# Antibody mutations at a charged helical surface of an IF-2 domain protein

A surface that mixes charged and nonpolar side chains poses a chemical problem: a binder must cover the nonpolar atoms without stranding the neighboring charges away from water or a partner. The target here, a translation initiation factor IF-2 N-terminal domain-containing protein from Bradyrhizobium, presents such a surface to an antibody Fv. All structures and outcomes below are a model's predictions, not laboratory measurements.

Target sequence: MTDSSAELARLMKVSEAIVAELERQGVADAVADLGFDPMRMAKAVIRAADGDVVPFPGATRPGPTSSG

Starting antibody: VH: QITLKESGPTLVKPTQTLTLTCTVSGFSLTKARVHWIRQPPGKALEWLGVIYSKGSTKYNAAFMSRLTITKDNSKNQVVLTMNNMDPVDTATYYCARFVFLSGAYDYWGQGTLVTVSS VL: DIQMTQSPSSLSASVGDRVTITCKASQDIDGSLAWYQQKPGKAPKLLIYDASIRHTGVPDRFSGSGYGTDFTFTISSLQPEDIATYFCQQSYGGIITFGQGTKLEIK

Structure prediction before any mutation:
């Protein structure tokens, strides 16, 4: 199940980077107060970078990736 | 090792002010968000409020008129103050660390039962 | 405020059974939902966050799913040590609310 594990690992890495940059910029508390969701942001960023239809490399997938 | 521990009085009379201290270890309050949550006996958990890493606060609207959360980063302490206690405020009080990444609490204190009665 | 309605309020099941608990949000919360286990006299323990991600060290028999308003927590094969109250928590909009809990017993 390396594709699912790799997909989660990538999501976590991107999510951690978003949080780290918000902390570095000093705005993390403010956006947390508003209910900012780093994991949802990470999913949106990944979808944009991958063009919305490309699954994680290393697998051939017949279905779309939009069912997440 | 990450820990949180609540301390303070276990019996409070109606109208008195409750002060609870959450002492933390294994992480810095300058990089954490600590919440207070209570649980009346046999009932659901109720969120009371949060103190953020830079010291700003947010409170549950139902309690905000009588609730204050403060902290001392150098002493690793977060303090809950709740005025005008009533028997309905009898509950186990927890402090917990909120993880911004997950939107959940990864470490909780053991809790302290506060009984409000004459 | 976002209300979390949990069902059932109590549940009796046998060791080895598949157990399912649901949580409904009064409005769309995307995937901003966590599940906790709480044993009598103890603090809650985080099991699942972001609707479906297991917290570190949580056994594979615990899982979660859902998006929007309808969420499901499942124990695939109930063990004796799973006797506890289970509840959900949402964090959408920076306000925290909890489900009322489901008391799980072994029959």
């Amino acid at each position: 199940m390396t594709d699912s594990s790799a997909e989660l690992a990538r999501l976590m890495k991107v999510s951690e980077a978003i949080v780290a940059e918000l902390e570095r910029q000093g705005v993390a508390d403010a956006v947390a107060d508003l209910g900012f969701d780093p994991m949802r942001m990470a999913k949106a960023v990944i979808r944009a970078a991958d063009g919305d239809v490309v699954p994680f490399p290393g697998a051939t997938r017949p279905g779309p990736t939009s069912s997440g | 090792q990450i820990t949180l521990k609540e301390s303070g009085p276990t019996l409070v009379k109606p109208t008195q002010t409750l002060t609870l201290t959450c002492t933390v270890s294994g992480f810095s309050l300058t990089k954490a968000r600590v919440h207070w949550i209570r649980q009346p006996p046999g009932k659901a958990l109720e969120w009371l409020g949060v103190i953020y890493s830079k010291g700003s606060t947010k409170y549950n609207a139902a309690f905000m008129s009588r609730l204050t959360i403060t902290k001392d980063n150098s002493k690793n302490q977060v303090v809950l103050t709740m005025n005008n206690m009533d028997p309905v405020d009898t509950a186990t009080y927890y402090c917990a660390r909120f993880v911004f990444l997950s939107g959940a609490y990864d470490y909780w204190g053991q809790g302290t039962l506060v009984t409000v009665s004459s | 405020d976002i209300q979390m309605t949990q069902s059932p309020s109590s549940l009796s099941a046998s060791v080895g059974d598949r157990v399912t608990i649901t949580c409904k949000a009064s409005q769309d919360i995307d995937g901003s939902l966590a599940w906790y286990q709480q044993k009598p006299g103890k603090a809650p323990k985080l099991l699942i966050y972001d609707a479906s991600i297991r917290h570190t060290g949580v056994p594979d028999r615990f899982s979660g799913s859902g998006y929007g308003t309808d969420f499901t927590f499942t124990i695939s094969s109930l063990q004796p040590e799973d006797i506890a109250t289970y509840f959900c928590q949402q964090s959408y909009g920076g306000i925290i609310t909890f489900g009322q809990g489901t008391k799980l017993e072994i029959k």

Antibody residues are marked HC (heavy chain) or LC (light chain) and numbered sequentially along each chain; unmarked residues belong to the target. Initially, CDR-H1 and CDR-H2 face the acidic E23, D29 and D33, CDR-H3 covers a nonpolar patch around V19 and F36, and the LC meets D37, M39, R40 and K43. Each mutant is built on and compared with the template, the best design so far.

## HC R33 to K, LC I53 to L

With R to K at HC position 33 and I to L at LC position 53, the antibody is predicted to bind worse. In the template, HC R33 forms salt bridges with E23 and D29, while LC I53 lies against L8 and M39. The mutant cannot be placed reliably. Since charge and hydrophobicity are conserved, shape may matter at either position.

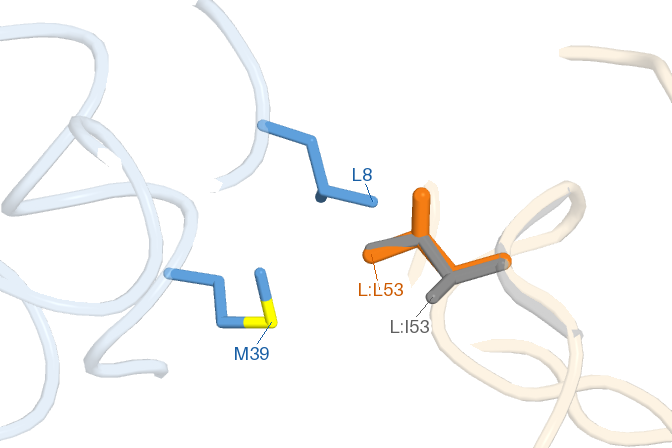
I to L at LC position 53 is overlaid on the template pose, with the old side chain gray, the new one orange, and target L8 and M39 blue. Each close-up shows one of several predicted models, with close polar atoms joined by dashes; the discussion ignores those that don't recur across predictions.

## HC R33 to Y, HC L101 to V

Combining R to Y at HC position 33 with L to V at HC position 101 gives a large predicted gain. HC Y33 trades the salt bridges for hydrogen bonds to D29 and the A28 backbone, and rests against D29 and A32. HC V101 keeps S15 and E16 and adds V19. Closer packing may outweigh the lost polar contacts, which also include those of HC Y52 and HC K58 with D33 and one of HC S53 with D29. Neither mutation can be credited alone, and both enter the template.

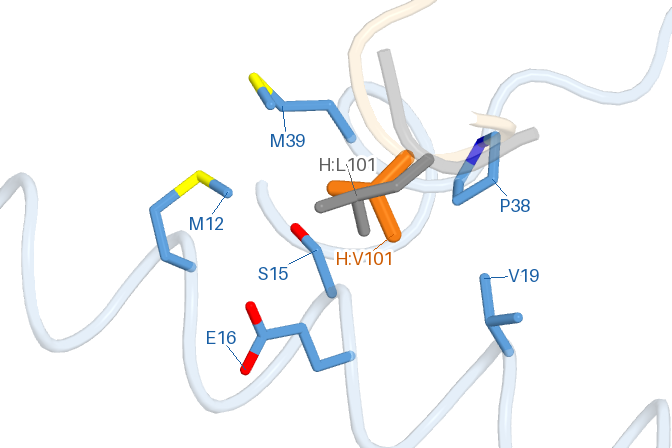
L to V at HC position 101 is shown among M12, S15, E16, V19, P38 and M39.

## HC F100 to P, HC V101 to G

The mutant with F to P at HC position 100 and V to G at HC position 101 is far less likely to bind, by the model. The template's HC F100 spans V19, A28, V31, A32, F36 and P38, with HC V101 covering the surface alongside. No dependable pose emerges, plausibly because the mutations remove much of this nonpolar cover and alter the loop's backbone preferences.

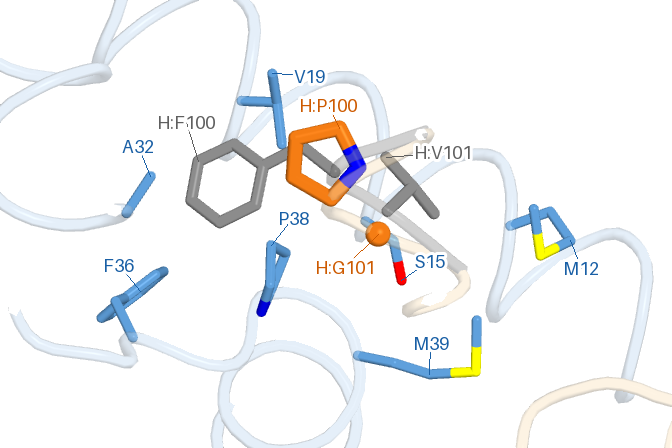
F to P at HC position 100 and V to G at HC position 101 are overlaid on the template pose near S15, V19, A32, F36 and P38.

## HC S53 to N, HC F100 to V

Together, S to N at HC position 53 and F to V at HC position 100 are predicted to destabilize the complex greatly. The template's HC S53 hydrogen-bonds to D29 through its backbone; the mutant's contacts are uncertain. Valine is probably too short to span the patch beneath HC F100, although the asparagine may contribute.

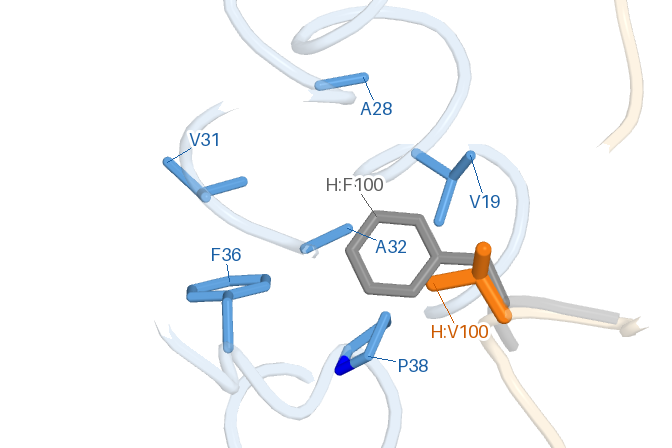
F to V at HC position 100 is superimposed on the template pose beside V19, A28, V31, A32, F36 and P38.

## HC K54 to Y, LC G93 to L

Pairing K to Y at HC position 54 with G to L at LC position 93 brings a large predicted loss. Beforehand, the HC K54 backbone bonds to D29, and LC G93 grazes D33, L34 and G35. The mutant has no trustworthy pose. Losing a positive charge near the acidic patch, or adding bulk at either site, could be responsible.

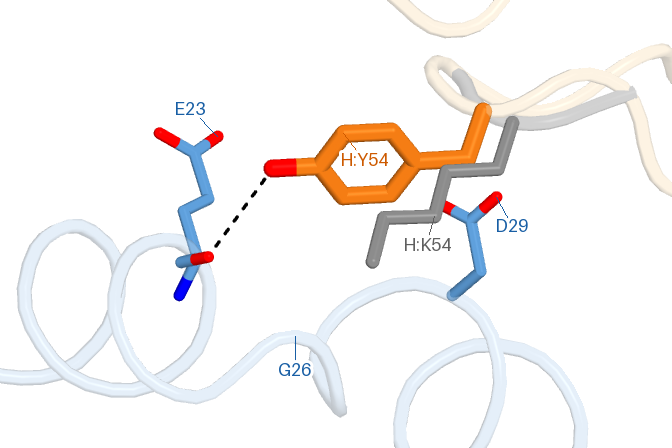
K to Y at HC position 54 appears with E23, G26 and D29.

## HC Y33 to R, HC F100 to I

With Y to R at HC position 33 and F to I at HC position 100, the mutant comes out far behind in the prediction. It lacks both the ring against D29 and the ring over the nonpolar patch, and its placement is unresolved. Arginine is compatible with a defined pose in the starting antibody, which casts suspicion on isoleucine without isolating it.

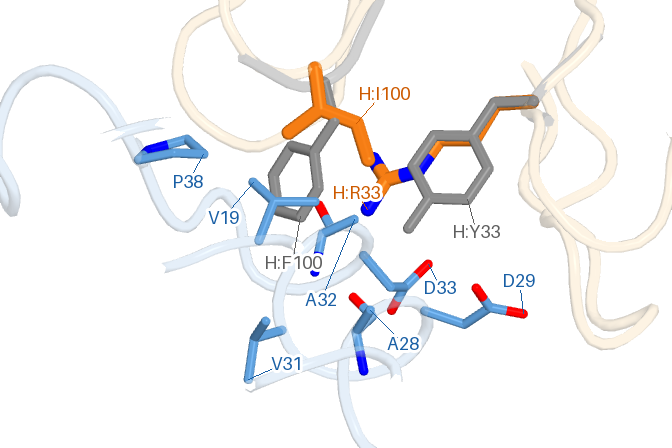
Y to R at HC position 33 and F to I at HC position 100 are overlaid on the template pose near V19, D29, A32, D33 and P38.

## HC S102 to L, LC G93 to K

The mutant carrying S to L at HC position 102 and G to K at LC position 93 is predicted to bind far better. HC L102 brushes M12 where serine brushes M39, and LC K93 only skims L34 and G35. These slight contacts do not explain the result, though lysine might complement the nearby acidic surface at a distance. Both mutations are carried forward.

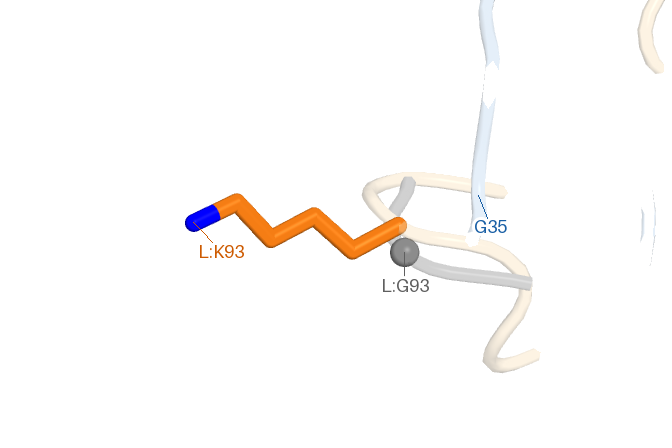
G to K at LC position 93 is shown beside G35.

## HC S53 to L

On its own, S to L at HC position 53 is a predicted loss. Leucine retains the backbone bond to D29 and adds packing against E23 and D29. However, HC Y33 loses its hydrogen bonds to A28 and D29, along with its packing against D29. The larger side chain seems to gain contacts at the expense of a more useful neighbor.

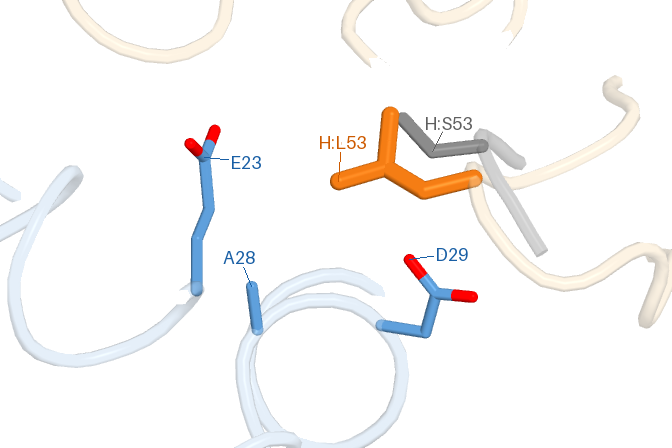
S to L at HC position 53 appears with E23, A28 and D29.

## HC Y52 to V

Changing Y to V at HC position 52 makes binding much less likely, by the model. The tyrosine lies along D29, A32 and D33, on one face of a helix, whereas the valine mutant finds no convincing pose. A short, branched side chain probably cannot replace this broad contact.

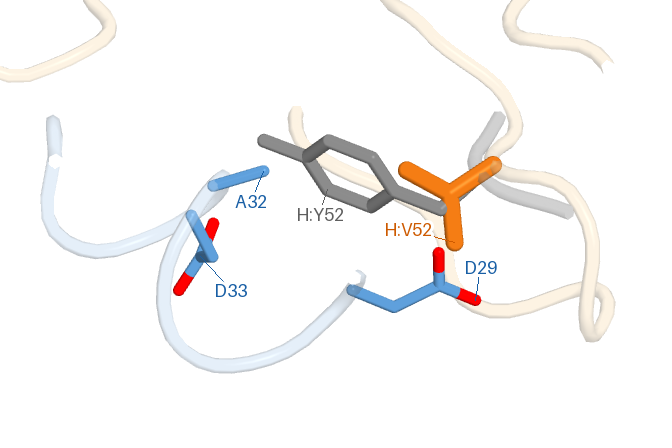
Y to V at HC position 52 is shown with D29, A32 and D33.

## HC V101 to Y, LC S32 to P

Introducing V to Y at HC position 101 and S to P at LC position 32 leaves predicted binding about the same. HC Y101 keeps S15 and E16, gives up M12 and V19, and gains P38 and a hydrogen bond to E16. LC P32 replaces a hydrogen bond to D37 with packing. The exchanges may balance, and the template stays unchanged.

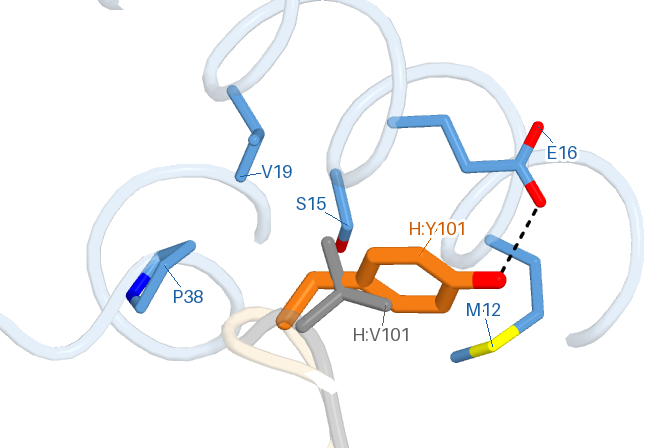
V to Y at HC position 101 is drawn among M12, S15, E16, V19 and P38.

## LC D50 to E, LC G94 to A

The combination of D to E at LC position 50 and G to A at LC position 94 is predicted to bind far worse. In the template, LC D50 touches M39 and pairs with K43, while LC G94 grazes A32 and G35. The mutant's pose is uncertain. The longer acid may fit poorly, or CDR-L3 may need glycine's flexibility.

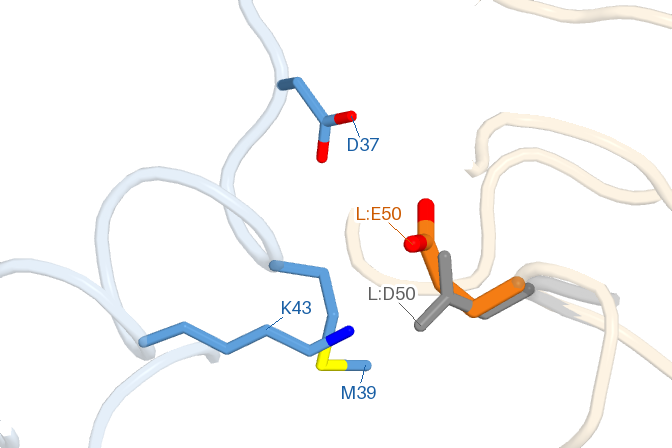
D to E at LC position 50 appears with D37, M39 and K43.

## HC Y52 to H, HC S56 to N

Mutating Y to H at HC position 52 and S to N at HC position 56 produces a large predicted loss. HC H52 keeps D29 and D33 and hydrogen-bonds to D33, but loses A32. HC N56 gives up serine's faint contact with D29. Contacts gained elsewhere, from HC S53 and HC K54 to D29 and from LC I53 to M39, make the size of the loss hard to explain. As with valine, a smaller surface at HC position 52 may matter.

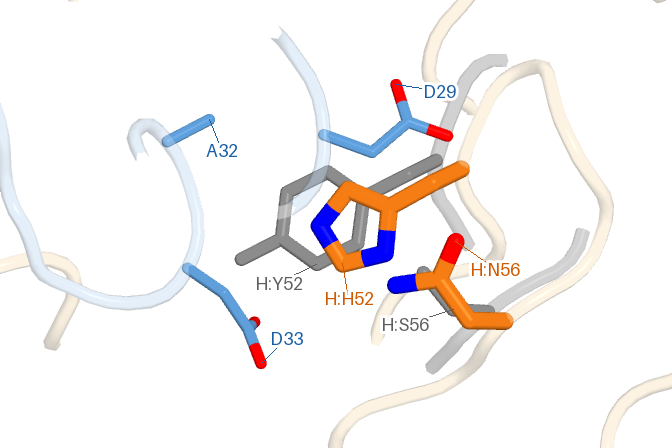
Y to H at HC position 52 and S to N at HC position 56 are shown with D29, A32 and D33.

## HC F100 to L, LC D30 to S

With F to L at HC position 100 and D to S at LC position 30, the mutant comes out roughly level in the prediction and is not kept. HC L100 retains A32 and P38 but loses V19, V31 and F36. LC S30 cannot form the salt bridge to R40, which LC D50 takes up. Leucine may suit this loop better than proline or the beta-branched valine and isoleucine, although each is tested with a different companion mutation.

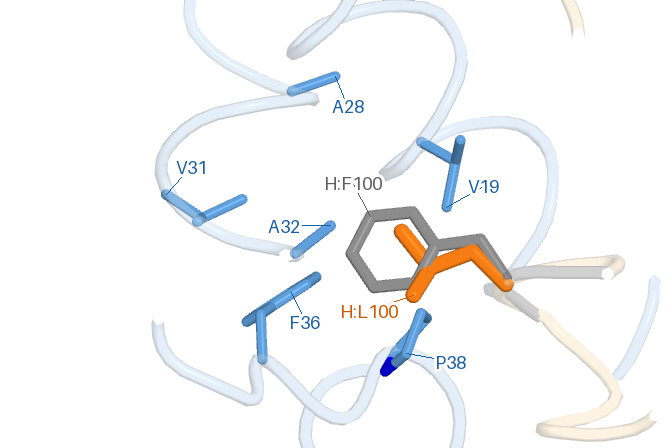
F to L at HC position 100 is drawn among V19, A28, V31, A32, F36 and P38.

## HC G55 to Y

The mutation G to Y at HC position 55 is predicted to destabilize the complex severely. Glycine scarcely reaches D29, yet the mutant cannot be positioned with confidence. Lost contact is an unlikely cause; the CDR-H2 turn may instead depend on backbone angles that glycine adopts easily.

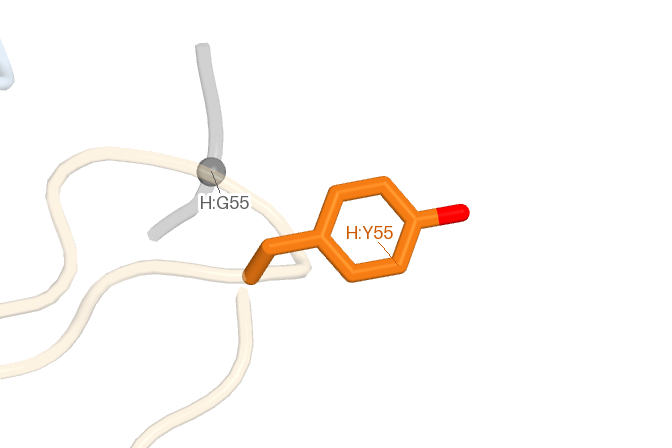
G to Y at HC position 55 is overlaid on the template pose, with no target residue close enough to draw.

## HC G103 to L

The mutation G to L at HC position 103 is predicted to stabilize the complex. Glycine has no persistent target contact, whereas leucine rests against D37. HC F100 also regains A28, although HC Y52 loses A32 and LC D50 sits near the like charge of D37. Leucine plausibly fills unused space beside the nonpolar patch, and it joins the template.

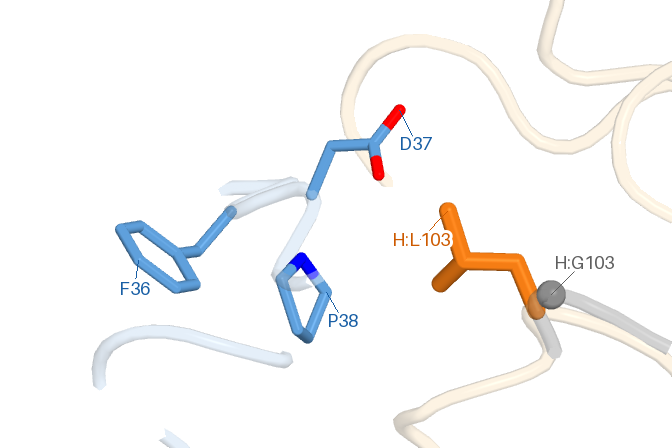
G to L at HC position 103 appears with F36, D37 and P38.

## HC S53 to D, LC S32 to T

The mutant with S to D at HC position 53 and S to T at LC position 32 comes out behind in the prediction. HC D53 keeps the backbone bond to D29 but brings a negative charge close to E23 and D29. LC T32 loses the hydrogen bond to D37, merely brushing it and R40. Repulsion, the missing bond or both may account for this.

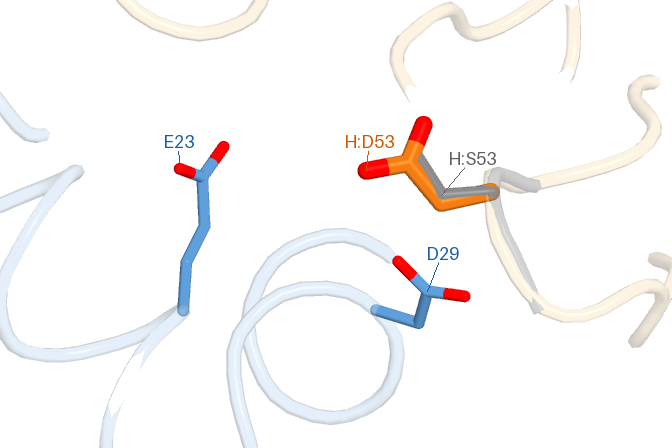
S to D at HC position 53 is shown beside E23 and D29.

## LC D30 to E, LC D50 to G

Making D to E at LC position 30 and D to G at LC position 50 has little net effect on predicted binding. LC E30 preserves the packing and salt bridge with R40. LC G50 abandons M39 and K43, and LC S32 loses its bond to D37. Relief of repulsion near D37 and a salt bridge gained between HC K58 and D33 may compensate. The template is retained.

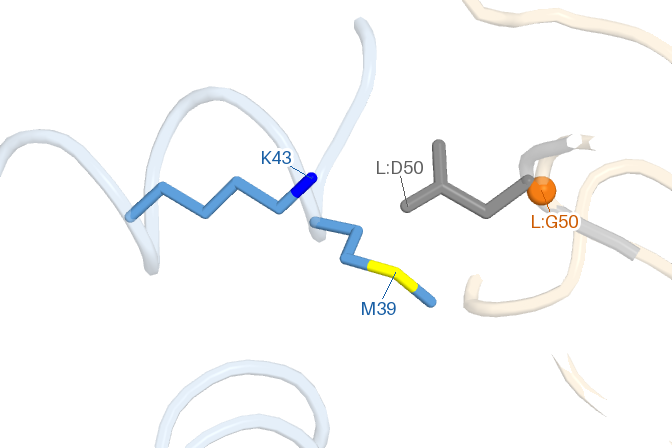
D to G at LC position 50 appears with M39 and K43.

## The resulting antibody and what the predictions favor

The best design carries R to Y at HC position 33, L to V at HC position 101, S to L at HC position 102, G to L at HC position 103 and G to K at LC position 93. It is predicted to bind far better than the starting antibody, with a confidently modelled interface.

Final antibody: VH: QITLKESGPTLVKPTQTLTLTCTVSGFSLTKAYVHWIRQPPGKALEWLGVIYSKGSTKYNAAFMSRLTITKDNSKNQVVLTMNNMDPVDTATYYCARFVFVLLAYDYWGQGTLVTVSS VL: DIQMTQSPSSLSASVGDRVTITCKASQDIDGSLAWYQQKPGKAPKLLIYDASIRHTGVPDRFSGSGYGTDFTFTISSLQPEDIATYFCQQSYKGIITFGQGTKLEIK

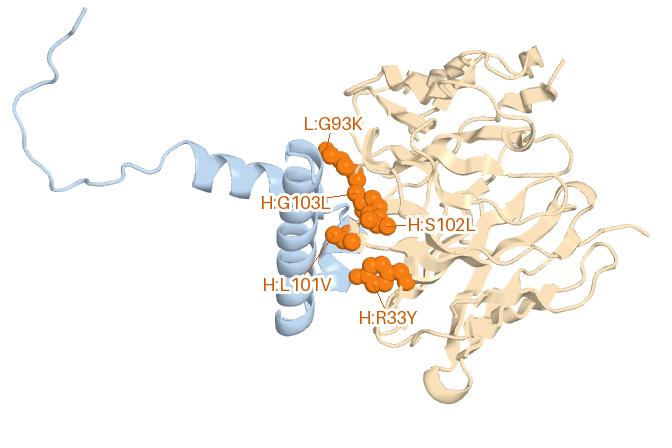
The final complex shows the target in pale blue and the antibody in pale orange, with side chains that differ from the start as orange spheres.

Along the helix bearing D29 and D33, the predictions favor tyrosines at HC positions 33 and 52, which can both pack and hydrogen-bond. The adjoining turn fares best with a small, neutral HC S53 and a flexible HC G55. Bulk at either position, an acid facing E23 and D29, and smaller replacements for HC Y52 are disfavored.

Over the nonpolar patch, the predictions favor a hydrophobic CDR-H3: phenylalanine or possibly leucine at HC position 100, valine or possibly tyrosine at HC position 101, and leucine at HC position 103. Mutants with proline or a beta-branched residue at HC position 100 fare poorly. At the margins, HC L102 and LC K93 are favored as a pair.

On the LC side, an acid within reach of R40 persists in the tolerated mutants, whereas the salt bridge to K43 appears exchangeable. Overall, the modelled target favors broad aromatic and aliphatic packing, bordered by polar partners that avoid placing like charges together.